# Editing a minibinder against a Bacillus AMP-binding enzyme

The target was an AMP-binding enzyme from Bacillus, possibly a single domain of it.

Target sequence: QIKIRGYRVELGEVSNQLLEHKNVQQAVVIDQVDSNGKKFLCAYIVVDDEKVMGSIREYLAQKLPEYMIPQYFVKLEKLPLTPNGKIDRKVLPEPKLIEDDKSLN

Starting binder: SLEREEERIRYREKKERYEKLARETRRDIRDDERMIREVEASPDAGSPEGQDELRELRETLELLKRVLRNAERKIREYEALLQ

Predicted complex (target, then binder):
Amino acid sequence: QIKIRGYRVELGEVSNQLLEHKNVQQAVVIDQVDSNGKKFLCAYIVVDDEKVMGSIREYLAQKLPEYMIPQYFVKLEKLPLTPNGKIDRKVLPEPKLIEDDKSLN
Amino acid sequence: SLEREEERIRYREKKERYEKLARETRRDIRDDERMIREVEASPDAGSPEGQDELRELRETLELLKRVLRNAERKIREYEALLQ
Repeated sequence: QIKIRGYRVELGEVSNQLLEHKNVQQAVVIDQVDSNGKKFLCAYIVVDDEKVMGSIREYLAQKLPEYMIPQYFVKLEKLPLTPNGKIDRKVLPEPKLIEDDKSLN
Repeated sequence: SLEREEERIRYREKKERYEKLARETRRDIRDDERMIREVEASPDAGSPEGQDELRELRETLELLKRVLRNAERKIREYEALLQ
């Protein structure tokens, strides 16, 4: 359980809702801290079809309050485990940079 | 009908995929549980490093148990549809 913008968030509840999706095989939700010290949630998911990535946020929005919805969703081919049976956080991809392709036009 | 038979084939394929995932996840759970026991039995179990290791292993174990429960539930759902 962690706090995001003053709300208590149970990361297991978020991952459970992801697992309820028929095309999500595995999911883990990680709390992270941005360069400004602000906490956010990132979901790492293994899916049957990459097209799920385009709809997964809306799916969660129908099930969870806004403050529990991860800011980023990252597709994995498998959840990485160390030889010792731990989630290998070192090899988890960093979420995409927040919009740096914005046109100044 | 042909439509119902095609549907049953699809359900069986989905069930088999989750059965494979469940088997793999059970192996990962056993490995994680073994490592927890090894760290708990070590002389360093009480150190900050040992406690950090146990926390990470327990967090991973809880994740794997959720994956397994979900896979087992989906297996039962598809099995019921095949009745």

Binding was never measured, and every structure and outcome here is a computed prediction.

## Asparagine 70 to methionine

Asn70, on the binder's second helix, lay against target Leu19 and hydrogen-bonded to its backbone. Relative to the running best, still the starting design, methionine was predicted to disfavor complex formation. The mutant could not be placed reliably, perhaps because methionine's longer side chain cannot donate that bond.

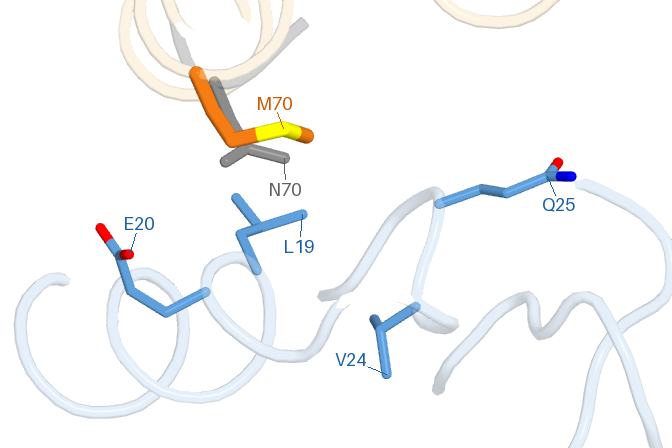
Asparagine 70 to methionine, overlaid on the earlier pose, with the old side chain gray, the new one orange, and target Leu19, Glu20, Val24 and Gln25 blue. Dashes in these pictures mark polar contacts in a single prediction; the text follows the consensus of the predictions, so the two can differ.

## Leucine 21 to phenylalanine and arginine 73 to lysine

Leu21, on the binder's first helix, rested on target Gln25 and Gln26, while Arg73, on the second, grazed target Leu19 and Glu20. With both edits, the binder was predicted to bind less tightly. Its placement became uncertain. The ring may have been too bulky, but either edit could have been responsible.

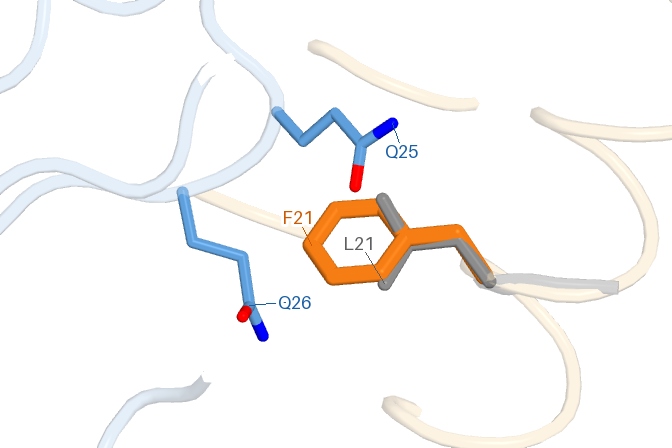
Leucine 21 to phenylalanine, overlaid on the earlier pose near target Gln25 and Gln26.

## Arginine 66 to methionine

Arg66, on the binder's second helix, touched Gly12 in a target helix. Judged against the running best, the mutant's predicted hold was far firmer, and it became the running best. Met66 lay against target Asn16, while binder Tyr18 gained a hydrogen bond to target Asp48 and binder Lys74 met target Lys22. A flexible, uncharged chain probably settled against this helix more easily than a charged group that prefers water.

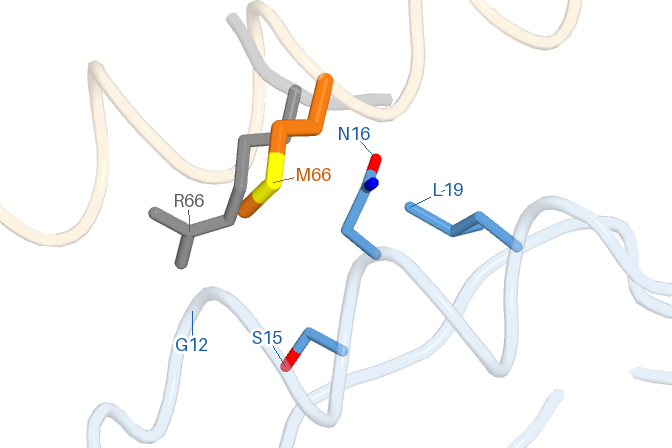
Arginine 66 to methionine, with target Gly12, Ser15, Asn16 and Leu19.

## Arginine 73 to aspartate

Binder Arg73 made only glancing contact with target Leu19 and Glu20. For aspartate, the predicted binding verdict was strongly unfavorable. No dependable arrangement emerged, plausibly because a negative charge now faced the acidic Glu20.

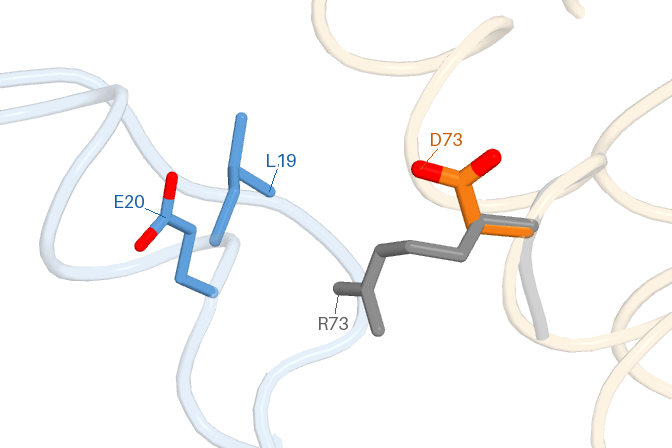
Arginine 73 to aspartate, overlaid on the earlier pose near target Leu19 and Glu20.

## Tyrosine 18 to glutamine and leucine 21 to glutamine

On the binder's first helix, Tyr18 touched target Gln25 and hydrogen-bonded to Asp48, while Leu21 covered target Gln25 and Gln26. The double change was predicted to hurt. Gln18 hydrogen-bonded to Gln25, Gln21 touched only Gln26, and binder Met66 reached target Gly12. Losing nonpolar cover over Gln25 may have mattered, though the edits were not separated.

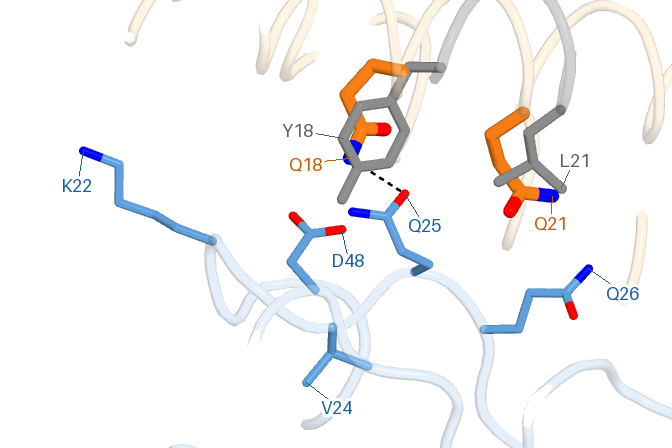
Tyrosine 18 and leucine 21 to glutamine, with target Lys22, Val24, Gln25, Gln26 and Asp48.

## Valine 39 to threonine

Val39, on the binder's first helix, had no lasting contact with the target. Relative to the running best, threonine seemed to leave predicted complex formation unaffected and was not kept. Similar in shape to valine, it also stayed clear of the interface.

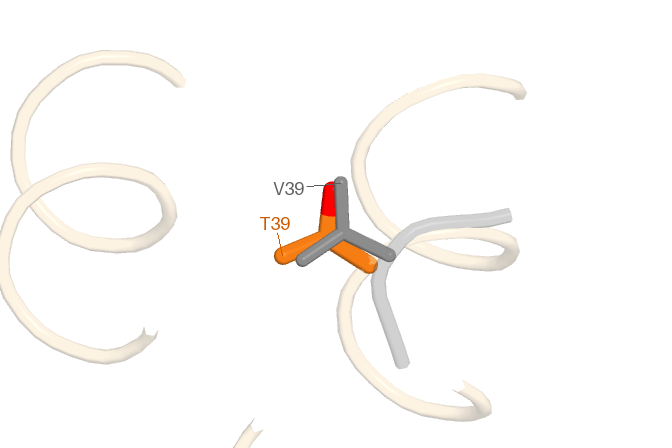
Valine 39 to threonine, with no target residue near enough to draw.

## Leucine 57 to arginine

Leu57, on the binder's second helix, leaned on Lys86 in a target loop. With arginine, the binder was predicted to bind far less tightly. Arg57 still touched Lys86 and hydrogen-bonded to the backbone of target Asn84, but binder Met35 left Asn84 and binder Glu53 lost its contact and salt bridge with Lys86. A positive charge beside that lysine probably upset the surrounding network.

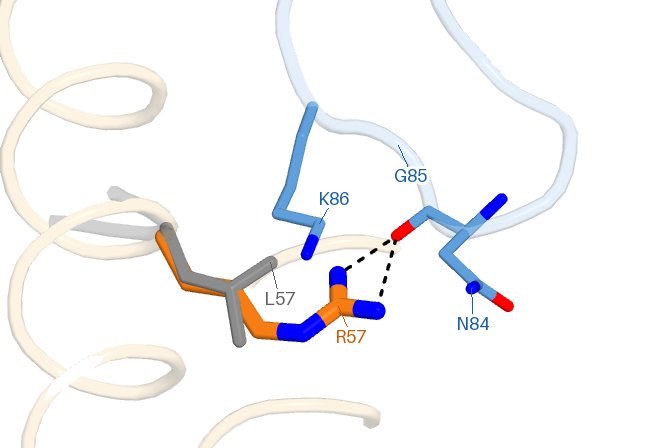
Leucine 57 to arginine, with target Asn84, Gly85 and Lys86.

## Methionine 35 to tyrosine

Met35, on the binder's first helix, lay against target Asn84. Judged against the running best, the tyrosine mutant's predicted hold was neither firmer nor looser, and methionine stayed. The ring made the same contact, suggesting that extra bulk fitted but added little.

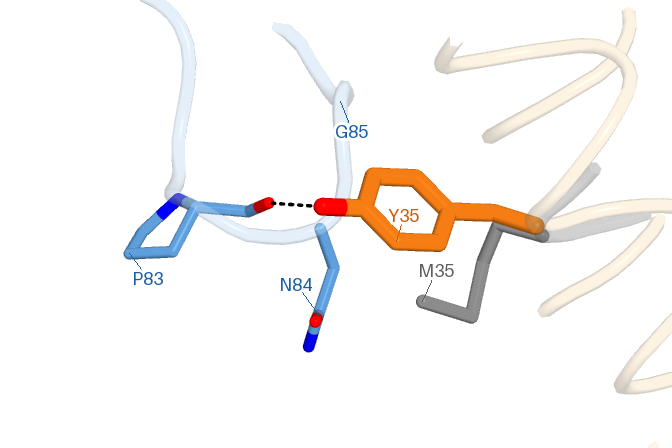
Methionine 35 to tyrosine, with target Pro83, Asn84 and Gly85.

## Arginine 17 to lysine and tyrosine 18 to valine

Binder Arg17 formed a salt bridge with target Asp48, and Tyr18 engaged both Asp48 and target Gln25. For this pair, the predicted binding verdict was neutral, and neither edit was kept. Lys17 lost touch with the target, and Val18 only brushed Gln25. Binder Val67 reached target Gln26, and binder Lys74 shifted a backbone hydrogen bond from target His21 to Lys22. The links to Asp48 therefore looked dispensable.

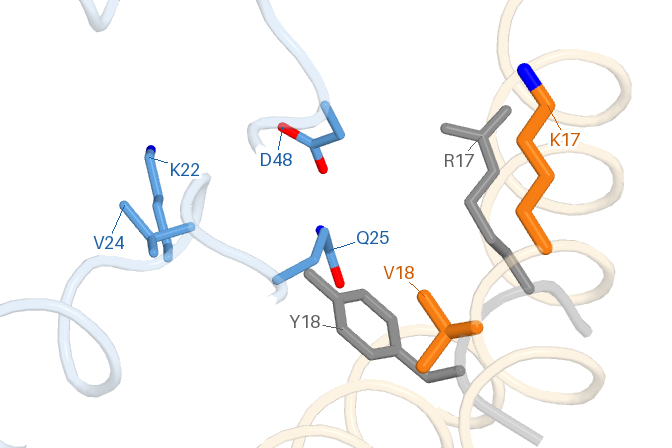
Arginine 17 to lysine and tyrosine 18 to valine, with target Lys22, Val24, Gln25 and Asp48.

## Leucine 57 to methionine

Binder Leu57 sat against target Lys86. The change to methionine was predicted to make essentially no difference, so leucine remained. Met57 preserved the contact, and binder Asp32 and Thr60 settled against target Gly85. Either nonpolar side chain apparently suited the lysine's hydrocarbon stem.

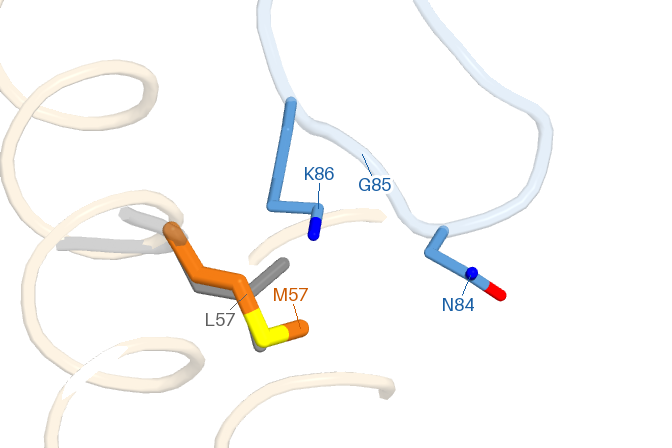
Leucine 57 to methionine, with target Asn84, Gly85 and Lys86.

## Tyrosine 18 to arginine

Binder Tyr18 rested on target Gln25 and hydrogen-bonded to Asp48. Relative to the running best, arginine left predicted complex formation about the same and was set aside. Arg18 kept the Gln25 contact, formed a salt bridge with Asp48 and hydrogen-bonded to the backbone of target Lys22. Binder Arg73 also paired with target Glu20. These gains may have been offset by the cost of drawing charged groups out of water.

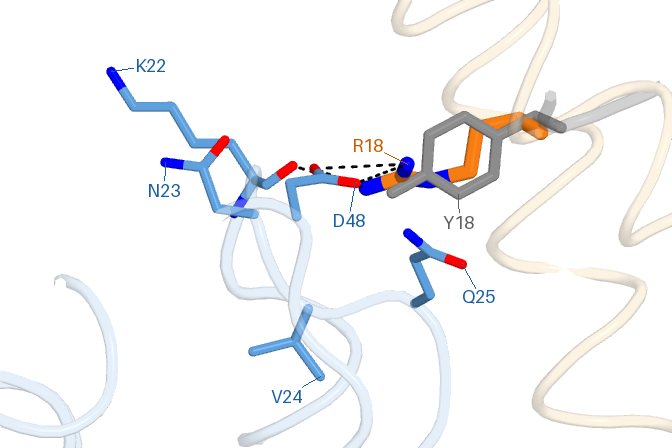
Tyrosine 18 to arginine, with target Lys22, Asn23, Val24, Gln25 and Asp48.

## Aspartate 32 to threonine and glutamate 56 to tryptophan

Asp32, on the binder's first helix, skimmed target Gly85, while Glu56, on the second, lay along target Lys86 and formed a salt bridge with it. With both edits, the binder was expected to bind much less tightly. The model found no trustworthy placement. Trading the acid for a bulky ring was a plausible cause, although threonine may have contributed.

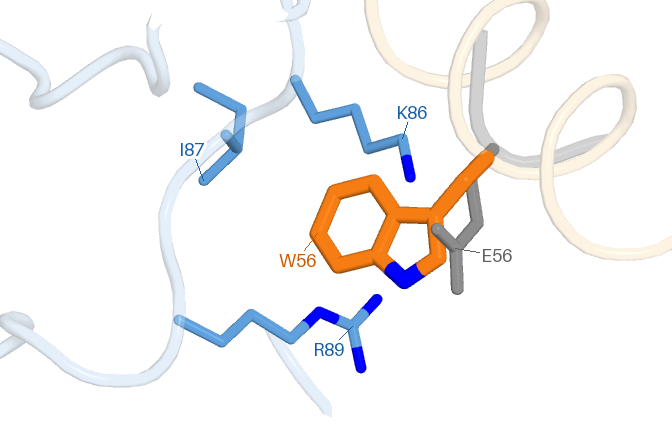
Glutamate 56 to tryptophan, with target Lys86, Ile87 and Arg89.

## Leucine 63 to lysine

Leu63, on the binder's second helix, nestled against target Val28 and Ile87. Judged against the running best, the lysine mutant's predicted hold was far looser. Its position on the target was unresolved, probably because this hydrophobic patch would bury the charge without a partner.

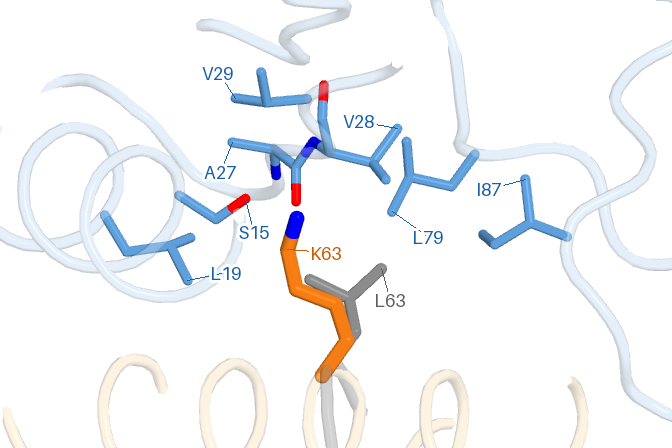
Leucine 63 to lysine, overlaid on the earlier pose near target Leu19, Val28, Leu79 and Ile87.

## Glutamate 56 to tyrosine and methionine 66 to serine

Binder Glu56 paired with target Lys86, and binder Met66 touched target Asn16. For these edits together, the predicted binding verdict was strongly unfavorable. No convincing complex formed in the model. Tyrosine removed a charge partner and serine removed nonpolar surface, so either or both could explain the loss.

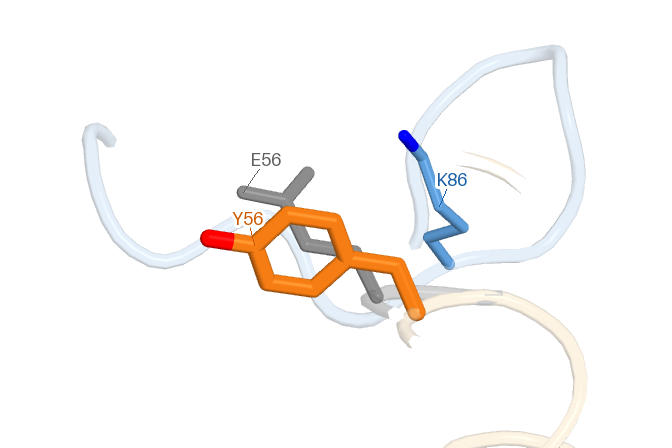
Glutamate 56 to tyrosine, with target Lys86.

## Lysine 74 to tyrosine

Lys74, on the binder's second helix, touched target Lys22 and hydrogen-bonded to the backbone of His21 and Val24. The change to tyrosine was predicted to hurt. The binder adopted a different pose, with Tyr74 against target Glu20 and hydrogen-bonded to target Gln17. A single hydroxyl probably could not replace an ammonium group among the backbone carbonyls.

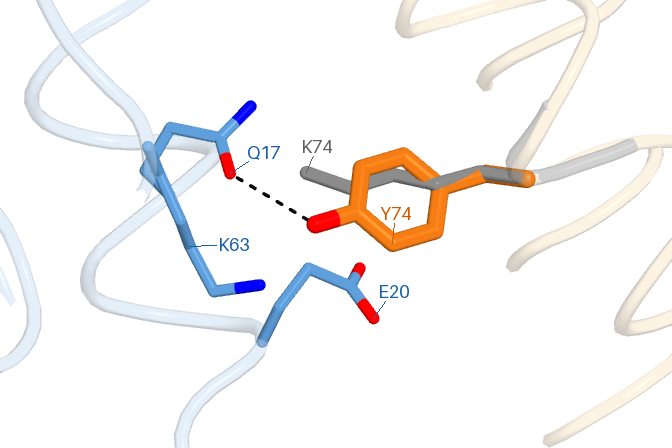
Lysine 74 to tyrosine, with the old binder overlaid on the new pose beside target Gln17, Glu20 and Lys63.

## Aspartate 32 to asparagine

Binder Asp32 only just reached target Gly85. Relative to the running best, asparagine was predicted to favor complex formation, and it joined Met66 in the new running best. Asn32 hydrogen-bonded to the backbone of Gly85. Its amide can donate to a carbonyl, which charged aspartate cannot, and this probably explained the gain.

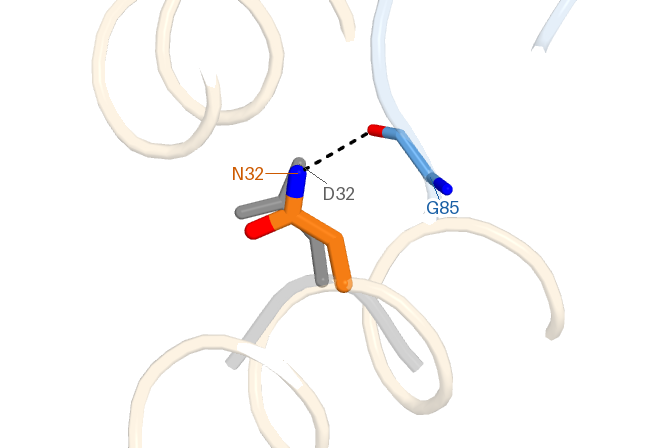
Aspartate 32 to asparagine, with target Gly85.

## Methionine 35 to serine and asparagine 70 to serine

Binder Met35 touched target Asn84, and binder Asn70 lay against target Leu19, hydrogen-bonding to its backbone. With both serines, the binder was predicted to bind more tightly, and both were kept. Ser35 hydrogen-bonded to the Asn84 backbone, while Ser70 preserved asparagine's interactions. Binder Arg73 also bonded to the Leu19 backbone, and binder Tyr18 settled against target Asp48. Small hydroxyl side chains may have allowed a closer approach, but neither edit could be credited alone.

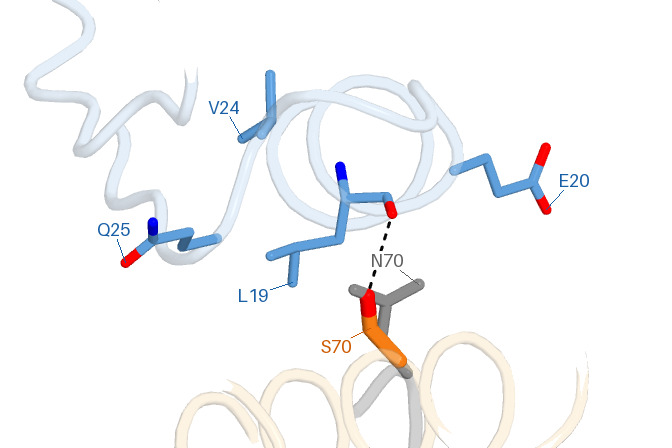
Asparagine 70 to serine, with target Leu19, Glu20, Val24 and Gln25.

## What the predictions favor against this target

The best design carried Asn32, Ser35, Met66 and Ser70. Its interface was modelled with confidence, and its predicted binding was far better than that of the starting design.

Final binder: SLEREEERIRYREKKERYEKLARETRRDIRDNERSIREVEASPDAGSPEGQDELRELRETLELLKMVLRSAERKIREYEALLQ

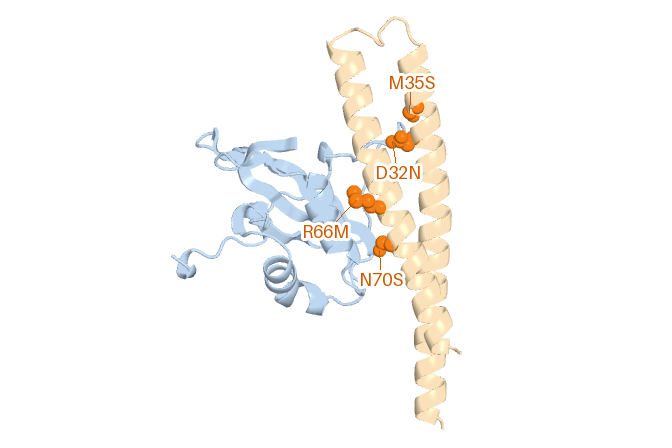
The whole final complex, with the target pale blue, the binder pale orange and the side chains that differ from the start as orange spheres.

The predictions favor a nonpolar center on the binder's second helix, with Leu63 against target Val28 and Ile87, and Met66 against target Gly12 and Asn16. Around target Lys86, they favor acids at binder positions 53 and 56, leucine or methionine at 57, and Thr60 bonding to the backbone of target Ile87.

On either side, they favor hydrogen-bond donors aimed at the target's backbone. Binder Asn32 and Ser35 met target Gly85 and Asn84, while binder Ser70, Arg73 and Lys74 shared target Leu19, with Lys74 also reaching His21 and Val24. Leucine remains the safest choice at binder position 21, over target Gln25 and Gln26, whereas positions 17, 18 and 39 appeared tolerant.

The predictions argue against positive charge at binder positions 57 and 63, an acid at 73, methionine at 70 and tyrosine at 74. Aromatic rings at 56 and replacements for Leu21 also fared poorly, though only in combination with other edits.